The target was a HAD family hydrolase from Rhizobium.

Target sequence: MLKWMIFDADGVLVDSELVAAVVLTEQLTKAGVAISGQFVRSCLMGRTRTGVERILRRYFQFIVPSTFWESYYIERACRFEKELAIVPEAANCIQAFRDKGIKTVVATDASQSKVSRNFEIVGLTAMFDFPIISGAALATSKRSKTYFARVLELLNVDAEECAFIDDRCFSARNAMHMGIRSYGYVGPGAHGDSLRFSKANIPMILNLGDLVQIASCD

Starting nanobody, numbered sequentially rather than by an antibody convention: EVQLVESGGGLVQPGGSLRLSCAASGRTLSDYVMGWFRQAPGQEREFVALIYPGDGSTDYSDSAKGRFTISRDNAKNTVYLQMNSLKPEDTGVYFCAAVSSDPDDDDYWGQGTQVTVSS

Predicted starting complex, target first:
Amino acid sequence: MLKWMIFDADGVLVDSELVAAVVLTEQLTKAGVAISGQFVRSCLMGRTRTGVERILRRYFQFIVPSTFWESYYIERACRFEKELAIVPEAANCIQAFRDKGIKTVVATDASQSKVSRNFEIVGLTAMFDFPIISGAALATSKRSKTYFARVLELLNVDAEECAFIDDRCFSARNAMHMGIRSYGYVGPGAHGDSLRFSKANIPMILNLGDLVQIASCD
Amino acid sequence: EVQLVESGGGLVQPGGSLRLSCAASGRTLSDYVMGWFRQAPGQEREFVALIYPGDGSTDYSDSAKGRFTISRDNAKNTVYLQMNSLKPEDTGVYFCAAVSSDPDDDDYWGQGTQVTVSS
């Protein structure tokens, strides 16, 4: 019996990854890097700061200046205030789980403060049954099964009592390997991992409005 | 073990054409961004062309636009670079690369094939 639905935030509930990718592309282009928005979305978004720096140095011969990331974060925060949008059906999806007595929570690699502010901007602040579970606060990430073990511990539940949705295949795969029912979001605002979800045999969700029916029937 | 092997380089006169091939083995790379990079003598390596999984959309550097075409054949696990209207400035070693969006995946880089454009 499903007790918890666990949501990723960026790229599943809010279109923050799309907006962030636009800002990063603009800042890199301004710095003289011959890079497309599609490469940024496909190959840079979701990596650690160090991982992005490695790709830029290795493939674009660009050494990130010491001031680059602070400039980027300031501009990104400003852009979120103006352009951040809720993913279609996100609020309805969350409410539909709660109407069935299934508790909801957010699992993120982003900081709690970033996600909380983004939820304020789009109107999602009061829709969850547990504080945001940030990998940054736990000194781990969704790249590690350790993160998902900590989530199960914090919620005091078995993996079989949880479902998880993320727009990144590595994250959904790690949750699945812990025994959590896992889904890949591939609709508007998502990273675009559909080929990887298919290869990993992870069920894909195009419209969040379908999720409660699919996850509750399993 | 995954390998990328470039071929099709050579000596060509200005205005000529070459078709480079990059055969991948050891893993199907249909879900990778595949690309060509080049390094001219005394220059840093530069991006030439990229092709994306799924819809097969492409990116080209300013120097490659209009003259070069990247394509892929997923059934053969192979990426191509058709180079037309070649100029002496196109001389260099051309490397094939595969970059994944999944941070758990390795990225791959070939050993390169020499292209020389000279009269």

All structures and outcomes were computed rather than measured, with the effect of each mutation inferred from a model's assessment of the predicted interface.

## Variant 1: P103F

Next to the running best, at this point the starting design, the P103F variant was predicted to bind the target about equally well. Pro103 in CDR3 had rested against the target's Arg143 and Phe170, whereas phenylalanine lay along Met45, Gly46 and Arg47. One contact surface seemed to have been traded for another, and proline was retained.

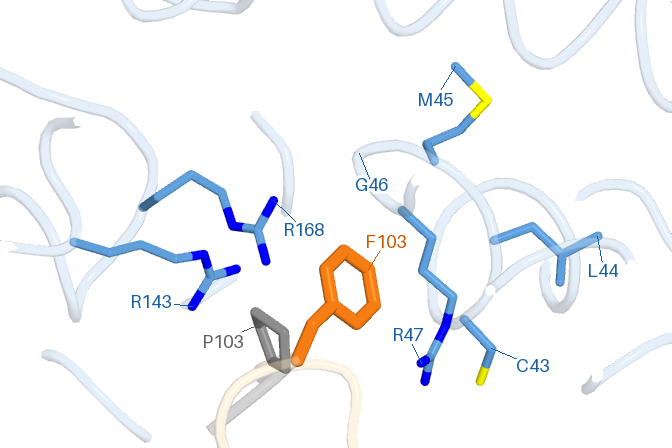
P103F near target Met45, Gly46, Arg47 and Arg143, with the old side chain gray, the new one orange and target residues blue. The close-ups each come from a single predicted structure, whose polar contacts are dashed; only those that persist from model to model count as bonds in the text.

## Variant 2: S100L/D102S

The model suggested that S100L/D102S, both in CDR3, left affinity far lower than before. Ser100 had hydrogen-bonded to the target's Arg196 and, through its backbone, to Arg47, while Asp102 had formed a salt bridge with Arg173. The variant could not be placed reliably on the target. Leucine plausibly suited these polar surroundings poorly, but the mutations could not be separated, and neither was kept.

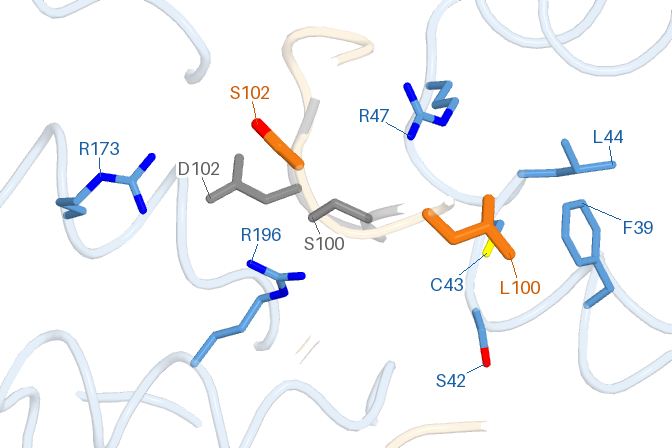
S100L/D102S overlaid on the earlier design's pose, with target Arg47, Arg173 and Arg196.

## Variant 3: S101R

In this model, S101R appeared to leave the binder worse at binding the target. The CDR3 serine had hydrogen-bonded to the target's Asp193 and Arg196. Arginine instead reached Ser42 and the backbone of Gly192, and the binder's Asp102 lost its salt bridge to Arg173. A long, positive side chain probably fitted badly among the target's arginines, and serine stayed.

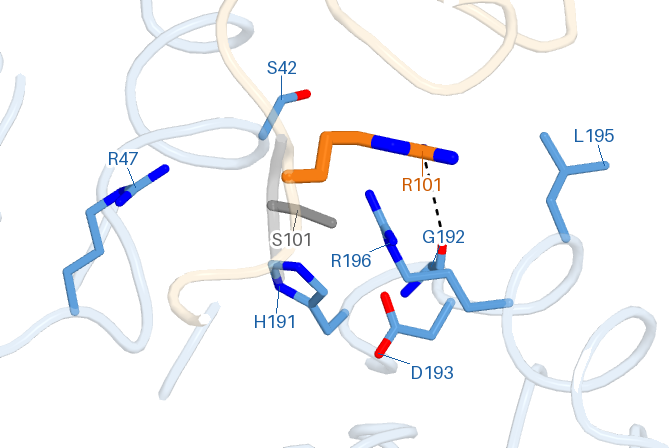
S101R with target Ser42, Gly192, Asp193 and Arg196.

## Variant 4: L50F/D104E

Compared with the running best, the L50F/D104E variant was predicted to bind better. In CDR2, Leu50 had contacted the target's Phe39, and the larger phenylalanine reached Phe60 as well. In CDR3, Asp104 had only grazed the target's Phe170, whereas the longer glutamate formed a salt bridge with Arg173. The binder's Ser101 also gained contact with His191. Either the added aromatic packing or the charge pair could have been responsible, and both mutations were carried forward.

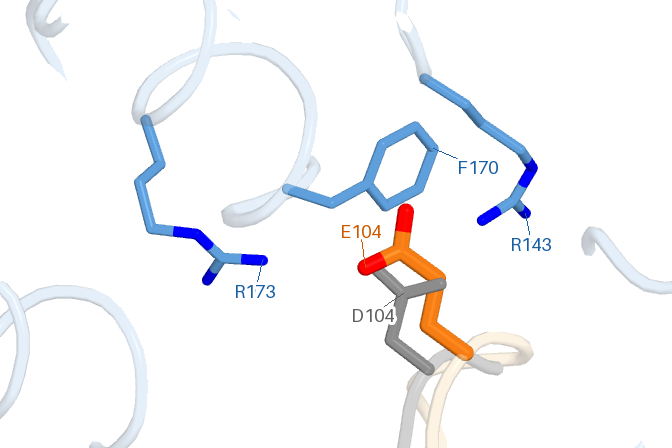
D104E with target Arg143, Phe170 and Arg173.

## Variant 5: D59G/D102P

The model suggested that D59G/D102P lowered affinity. Glycine at CDR2 position 59 gave up the aspartate's hydrogen bond to the target's Ser36. Proline at 102 settled against the target's Cys43, Gly46 and Arg47, and neighboring binder acids gained salt bridges. However, the binder's Phe50 lost Phe60, and its Ser100 lost the hydrogen bond to Arg196. The new contacts evidently did not compensate, and the pair was discarded.

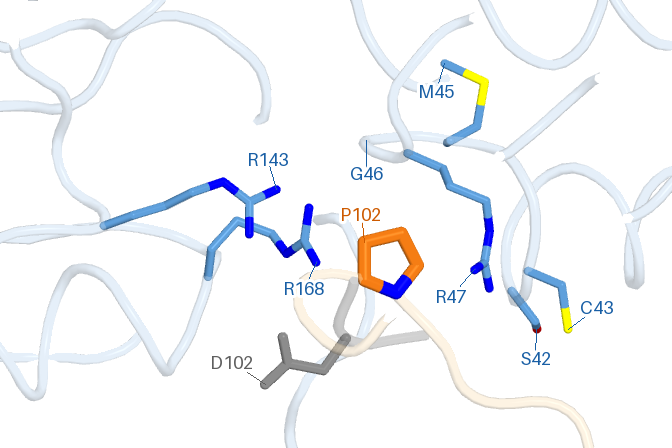
D102P with target Cys43, Gly46, Arg47 and Arg168.

## Variant 6: Y32G/V99I

In this model, Y32G/V99I appeared to weaken binding. Isoleucine at CDR3 position 99 kept valine's contacts with the target's Cys43 and Tyr59 and added Phe39. Tyr32 in CDR1 had only brushed the target's Arg196, yet the binder's Asp31, Ser101 and Pro103 all lost contacts in the variant. The tyrosine may have supported the loops, or isoleucine may have displaced them. Neither mutation was adopted.

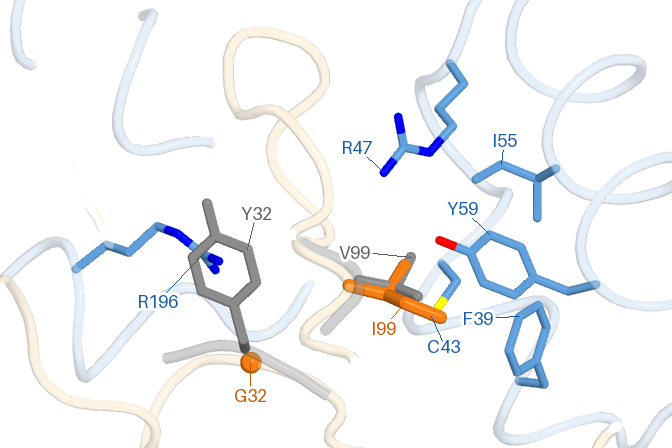
Y32G/V99I with target Phe39, Cys43, Tyr59 and Arg196.

## Variant 7: Y52F/S101G

Next to the running best, the Y52F/S101G variant was expected to bind about equally well. Phenylalanine at CDR2 position 52 lost tyrosine's hydrogen bond to the backbone of the target's Phe39, but still lay against Gln38, Phe39 and Ser42. Gly101 retained only its backbone hydrogen bond to the target's Arg168, and the binder's Asp105 lost its salt bridge to Arg196. Both hydroxyl groups thus seemed dispensable, although the running best was unchanged.

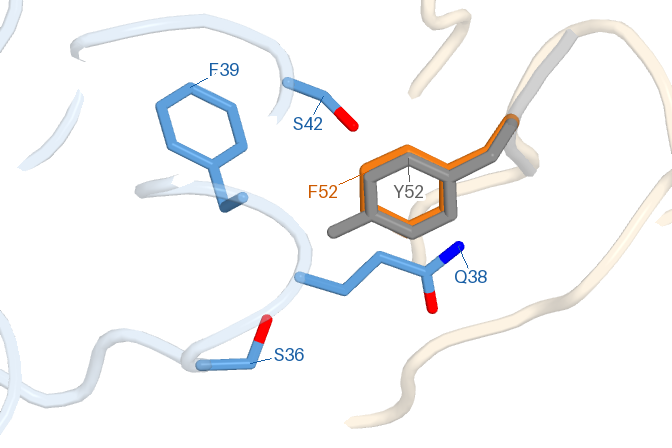
Y52F with target Ser36, Gln38, Phe39 and Ser42.

## Variant 8: S101T

The model suggested that S101T left affinity roughly where it was. Threonine preserved the hydrogen bond to the target's Arg196 and exchanged those to Arg168 and Asp193 for a backbone bond to His191 and contact with Ser42. The site apparently accepted another small residue without benefit, so serine remained.

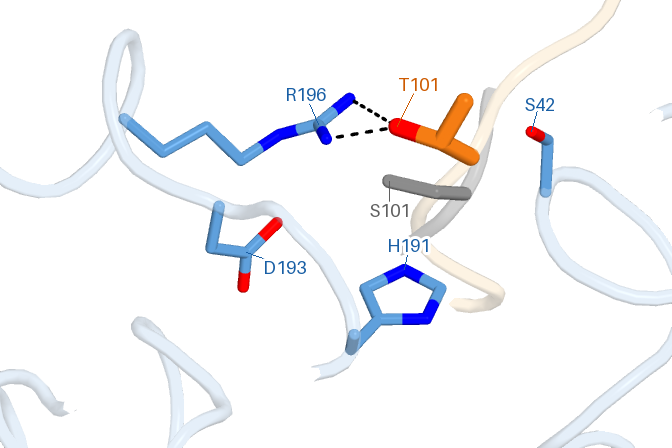
S101T with target Ser42, His191, Asp193 and Arg196.

## Variant 9: Y32D/Y52L

In this model, Y32D/Y52L appeared to leave the binder far worse at binding, with no dependable placement on the target. Tyr32 had made little direct contact, whereas Tyr52 had covered the target's Gln38, Phe39 and Ser42. Branched leucine may have been a poor substitute for a flat ring, though an effect of Asp32 could not be excluded. Both tyrosines were retained.

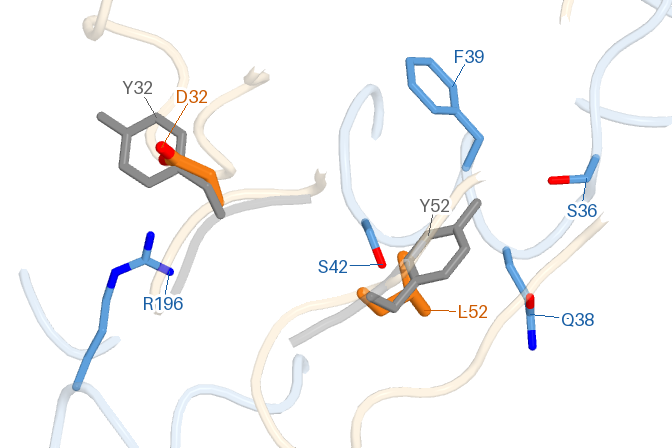
Y32D/Y52L with target Gln38, Phe39, Ser42 and Arg196.

## Variant 10: G54M/D105T

Relative to the running best, the G54M/D105T variant was predicted to bind worse. Gly54 in CDR2 had scarcely met the target's Leu195, and methionine found a contact with Ser194. In CDR3, threonine gave up the salt bridge between Asp105 and the target's Arg196, while the binder's Glu104 lost its own to Arg173. These losses may have outweighed the added contact, and the variant was set aside.

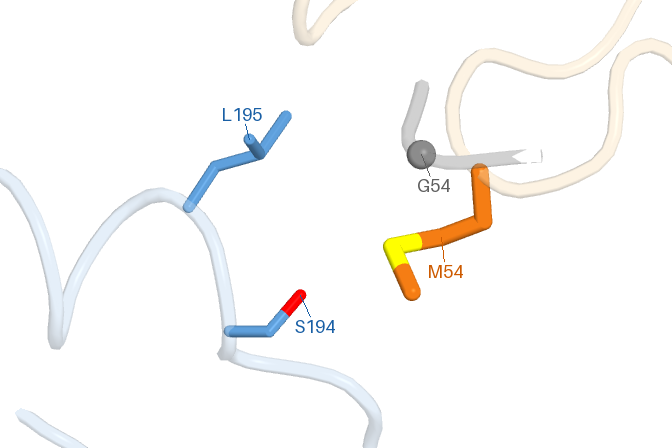
G54M with target Ser194 and Leu195.

## Variant 11: Y52N/A97N

The model suggested that Y52N/A97N left affinity far lower, and it gave no trustworthy binding geometry. Asparagine replaced both the ring lying against the target's Phe39 and the small alanine, at the base of CDR3, that touched the target's Tyr59. A polar amide could have been unfavorable against either aromatic surface. Neither mutation was carried forward.

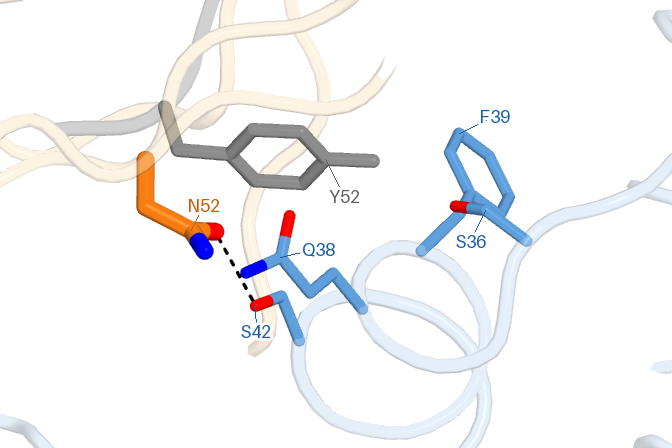
Y52N with target Ser36, Gln38, Phe39 and Ser42.

## Variant 12: S30D

In this model, S30D appeared to improve binding. Ser30 in CDR1 had made only glancing contact with the target's Leu195 and Lys199, whereas aspartate formed a salt bridge with Lys199. The gain came even though the binder's Glu104 lost its bridge to Arg173 and its Asp102 lost contact with Arg196. An extra acid probably complemented this positively charged helix, and the variant became the running best.

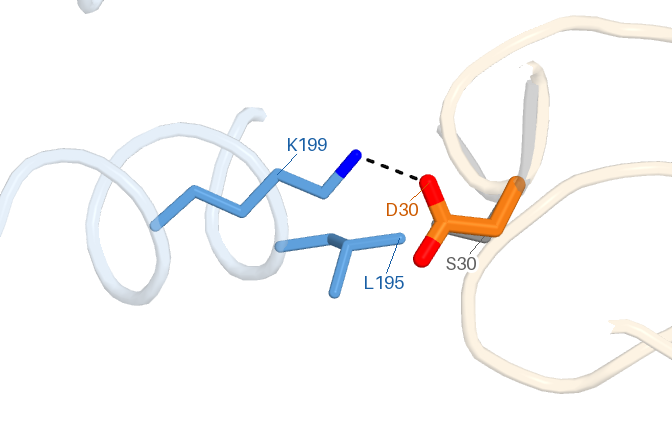
S30D with target Leu195 and Lys199.

## Variant 13: Y52D/S101L

Against the running best, the Y52D/S101L variant was predicted to bind far worse, and its position on the target was uncertain. Aspartate removed the ring that had covered the target's Gln38, Phe39 and Ser42, while leucine introduced nonpolar bulk where serine had hydrogen-bonded to Arg196. Either could have been disruptive, and both were dropped.

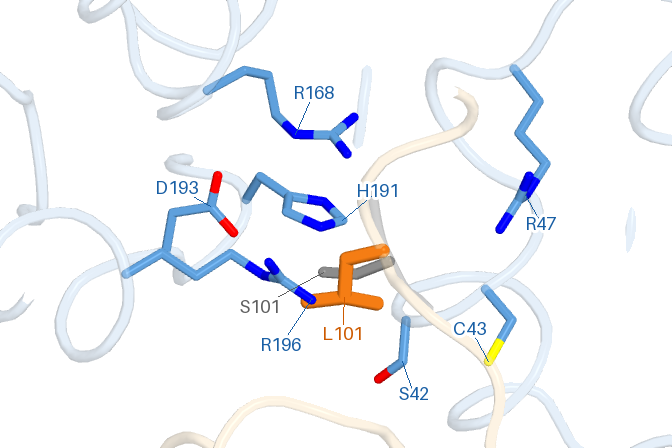
S101L with target Arg168, His191, Asp193 and Arg196.

## Variant 14: S57N

The model suggested that S57N left affinity essentially unchanged. Ser57 in CDR2 had hydrogen-bonded to the target's Gln38, which asparagine only skimmed. That bond therefore seemed to contribute little, and with nothing gained, serine was kept.

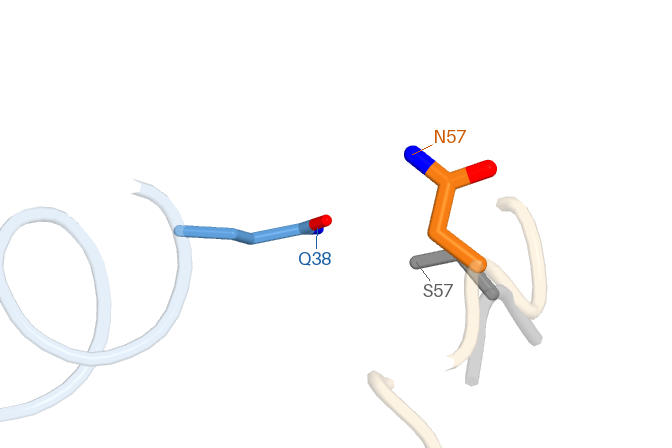
S57N with target Gln38.

## Variant 15: D30Y/D31Y

In this model, D30Y/D31Y appeared to leave the binder worse at binding. Both CDR1 aspartates had formed salt bridges with the target's Lys199, and Asp31 also with Arg196. The tyrosines lay against the same helix, Tyr30 at Leu195 and Tyr31 across Leu195, Arg196 and Lys199, but offered no charge. Aromatic contact seemed an inadequate replacement for charge pairing here, so the aspartates stayed.

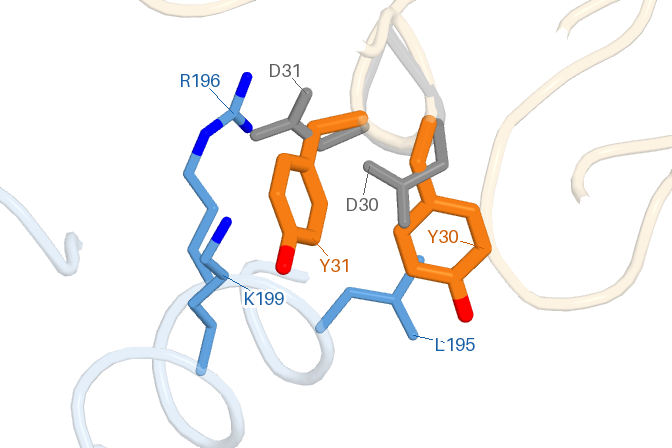
D30Y/D31Y with target Leu195, Arg196 and Lys199.

## Variant 16: D105L

Next to the running best, the D105L variant was expected to bind worse. The aspartate's salt bridge to the target's Arg196 gave way to a marginal leucine contact. The binder's Arg27 no longer sat close to Arg196, but any relief of repulsion was insufficient. This single mutation argued for a negative charge at position 105, and it was not adopted.

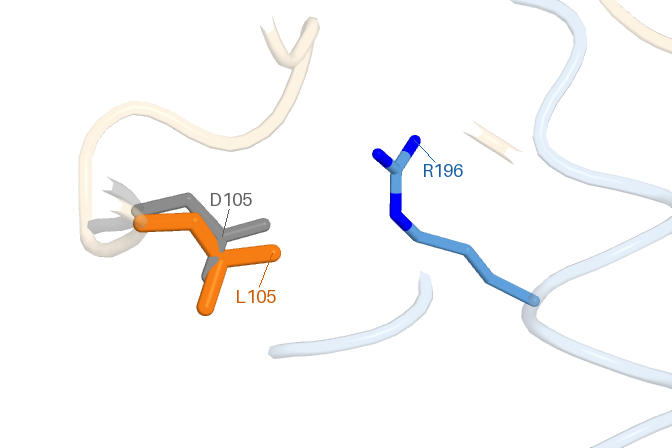
D105L with target Arg196.

## Variant 17: Y52E

The model suggested that Y52E left affinity far lower than before. Glutamate hydrogen-bonded to the target's Ser42 but lost tyrosine's packing against Gln38, Phe39 and Ser42. Nearby contacts rearranged, with the binder's Phe50 losing Phe60 and its framework Glu44 losing Gln61. This mutation isolated position 52 and, together with the tolerance of phenylalanine, implied that the aromatic ring was important. Tyrosine was retained.

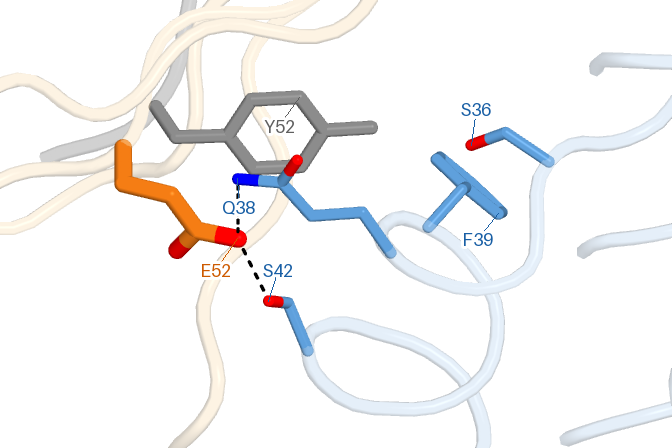
Y52E with target Ser36, Gln38, Phe39 and Ser42.

## Variant 18: D102S/D105E

In this model, D102S/D105E appeared to leave the binder better at binding the target. Asp102 had touched the target's Phe170, whereas serine lay against Arg196, and Glu105 preserved the salt bridge to Arg196. The binder's Glu104 regained its bridge to Arg173 and contacted Phe170, although Asp107 lost its polar bonds to Arg58 and Tyr59. CDR3 may have settled into a better arrangement, but neither mutation could be credited alone. Both were kept. The acceptance of D102S here also pointed to S100L as the likelier problem in variant 2, although the background differed.

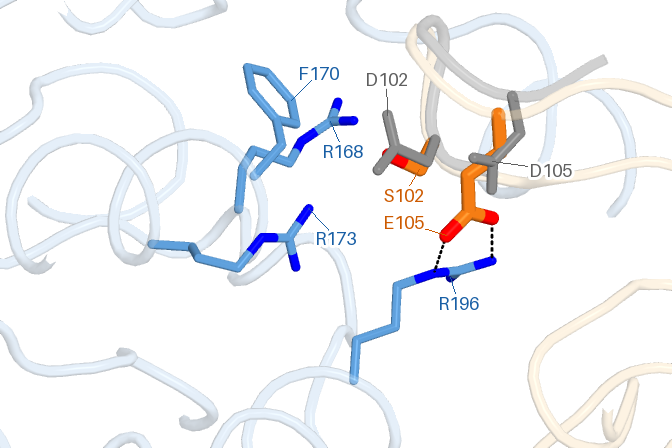
D102S/D105E with target Arg168, Phe170, Arg173 and Arg196.

## The resulting design and the target's preferences

The best design overall carried S30D/L50F/D102S/D104E/D105E. It was predicted to bind far better than the starting nanobody, and its interface was modelled with confidence.

Final sequence: EVQLVESGGGLVQPGGSLRLSCAASGRTLDDYVMGWFRQAPGQEREFVAFIYPGDGSTDYSDSAKGRFTISRDNAKNTVYLQMNSLKPEDTGVYFCAAVSSSPEEDDYWGQGTQVTVSS

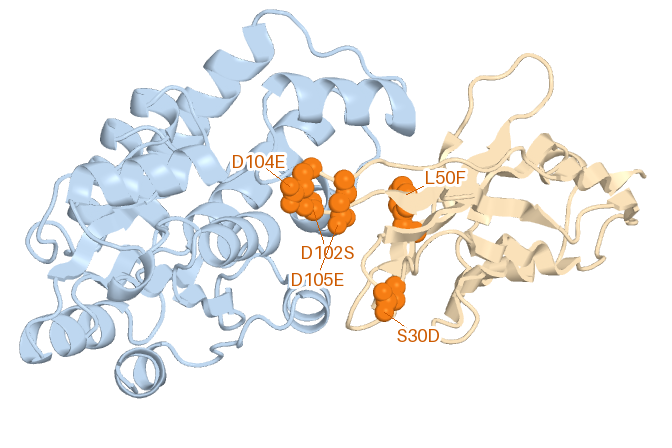
The final complex, with the target pale blue, the binder pale orange and side chains that differ from the start shown as orange spheres.

The predictions favored nonpolar and aromatic side chains against the target surface formed by Phe39, Cys43, Tyr59 and Phe60. The clearest preference was for a ring at binder position 52, since every variant with a nonaromatic residue there fared far worse. Binder Phe50 extended this packing, though it was introduced only alongside D104E, and Val99 and the framework residues Phe37 and Trp109 also contacted this surface.

Opposite the target's basic residues, the predictions favored acids: aspartates at binder positions 30 and 31 for Lys199 and Arg196, aspartate or glutamate at 105 for Arg196, and, less certainly, glutamate at 104 for Arg173. Charge was not needed everywhere, as serine served at 102. Small residues were favored at 100 and 101, with glycine and threonine also tolerated at 101.

The predictions weighed against removing the ring at 52, replacing the acids at 30, 31 or 105 with neutral residues, and placing bulky or positive side chains at 100 and 101. Both variants that replaced the binder's Tyr32 also fared poorly, although neither isolated its role.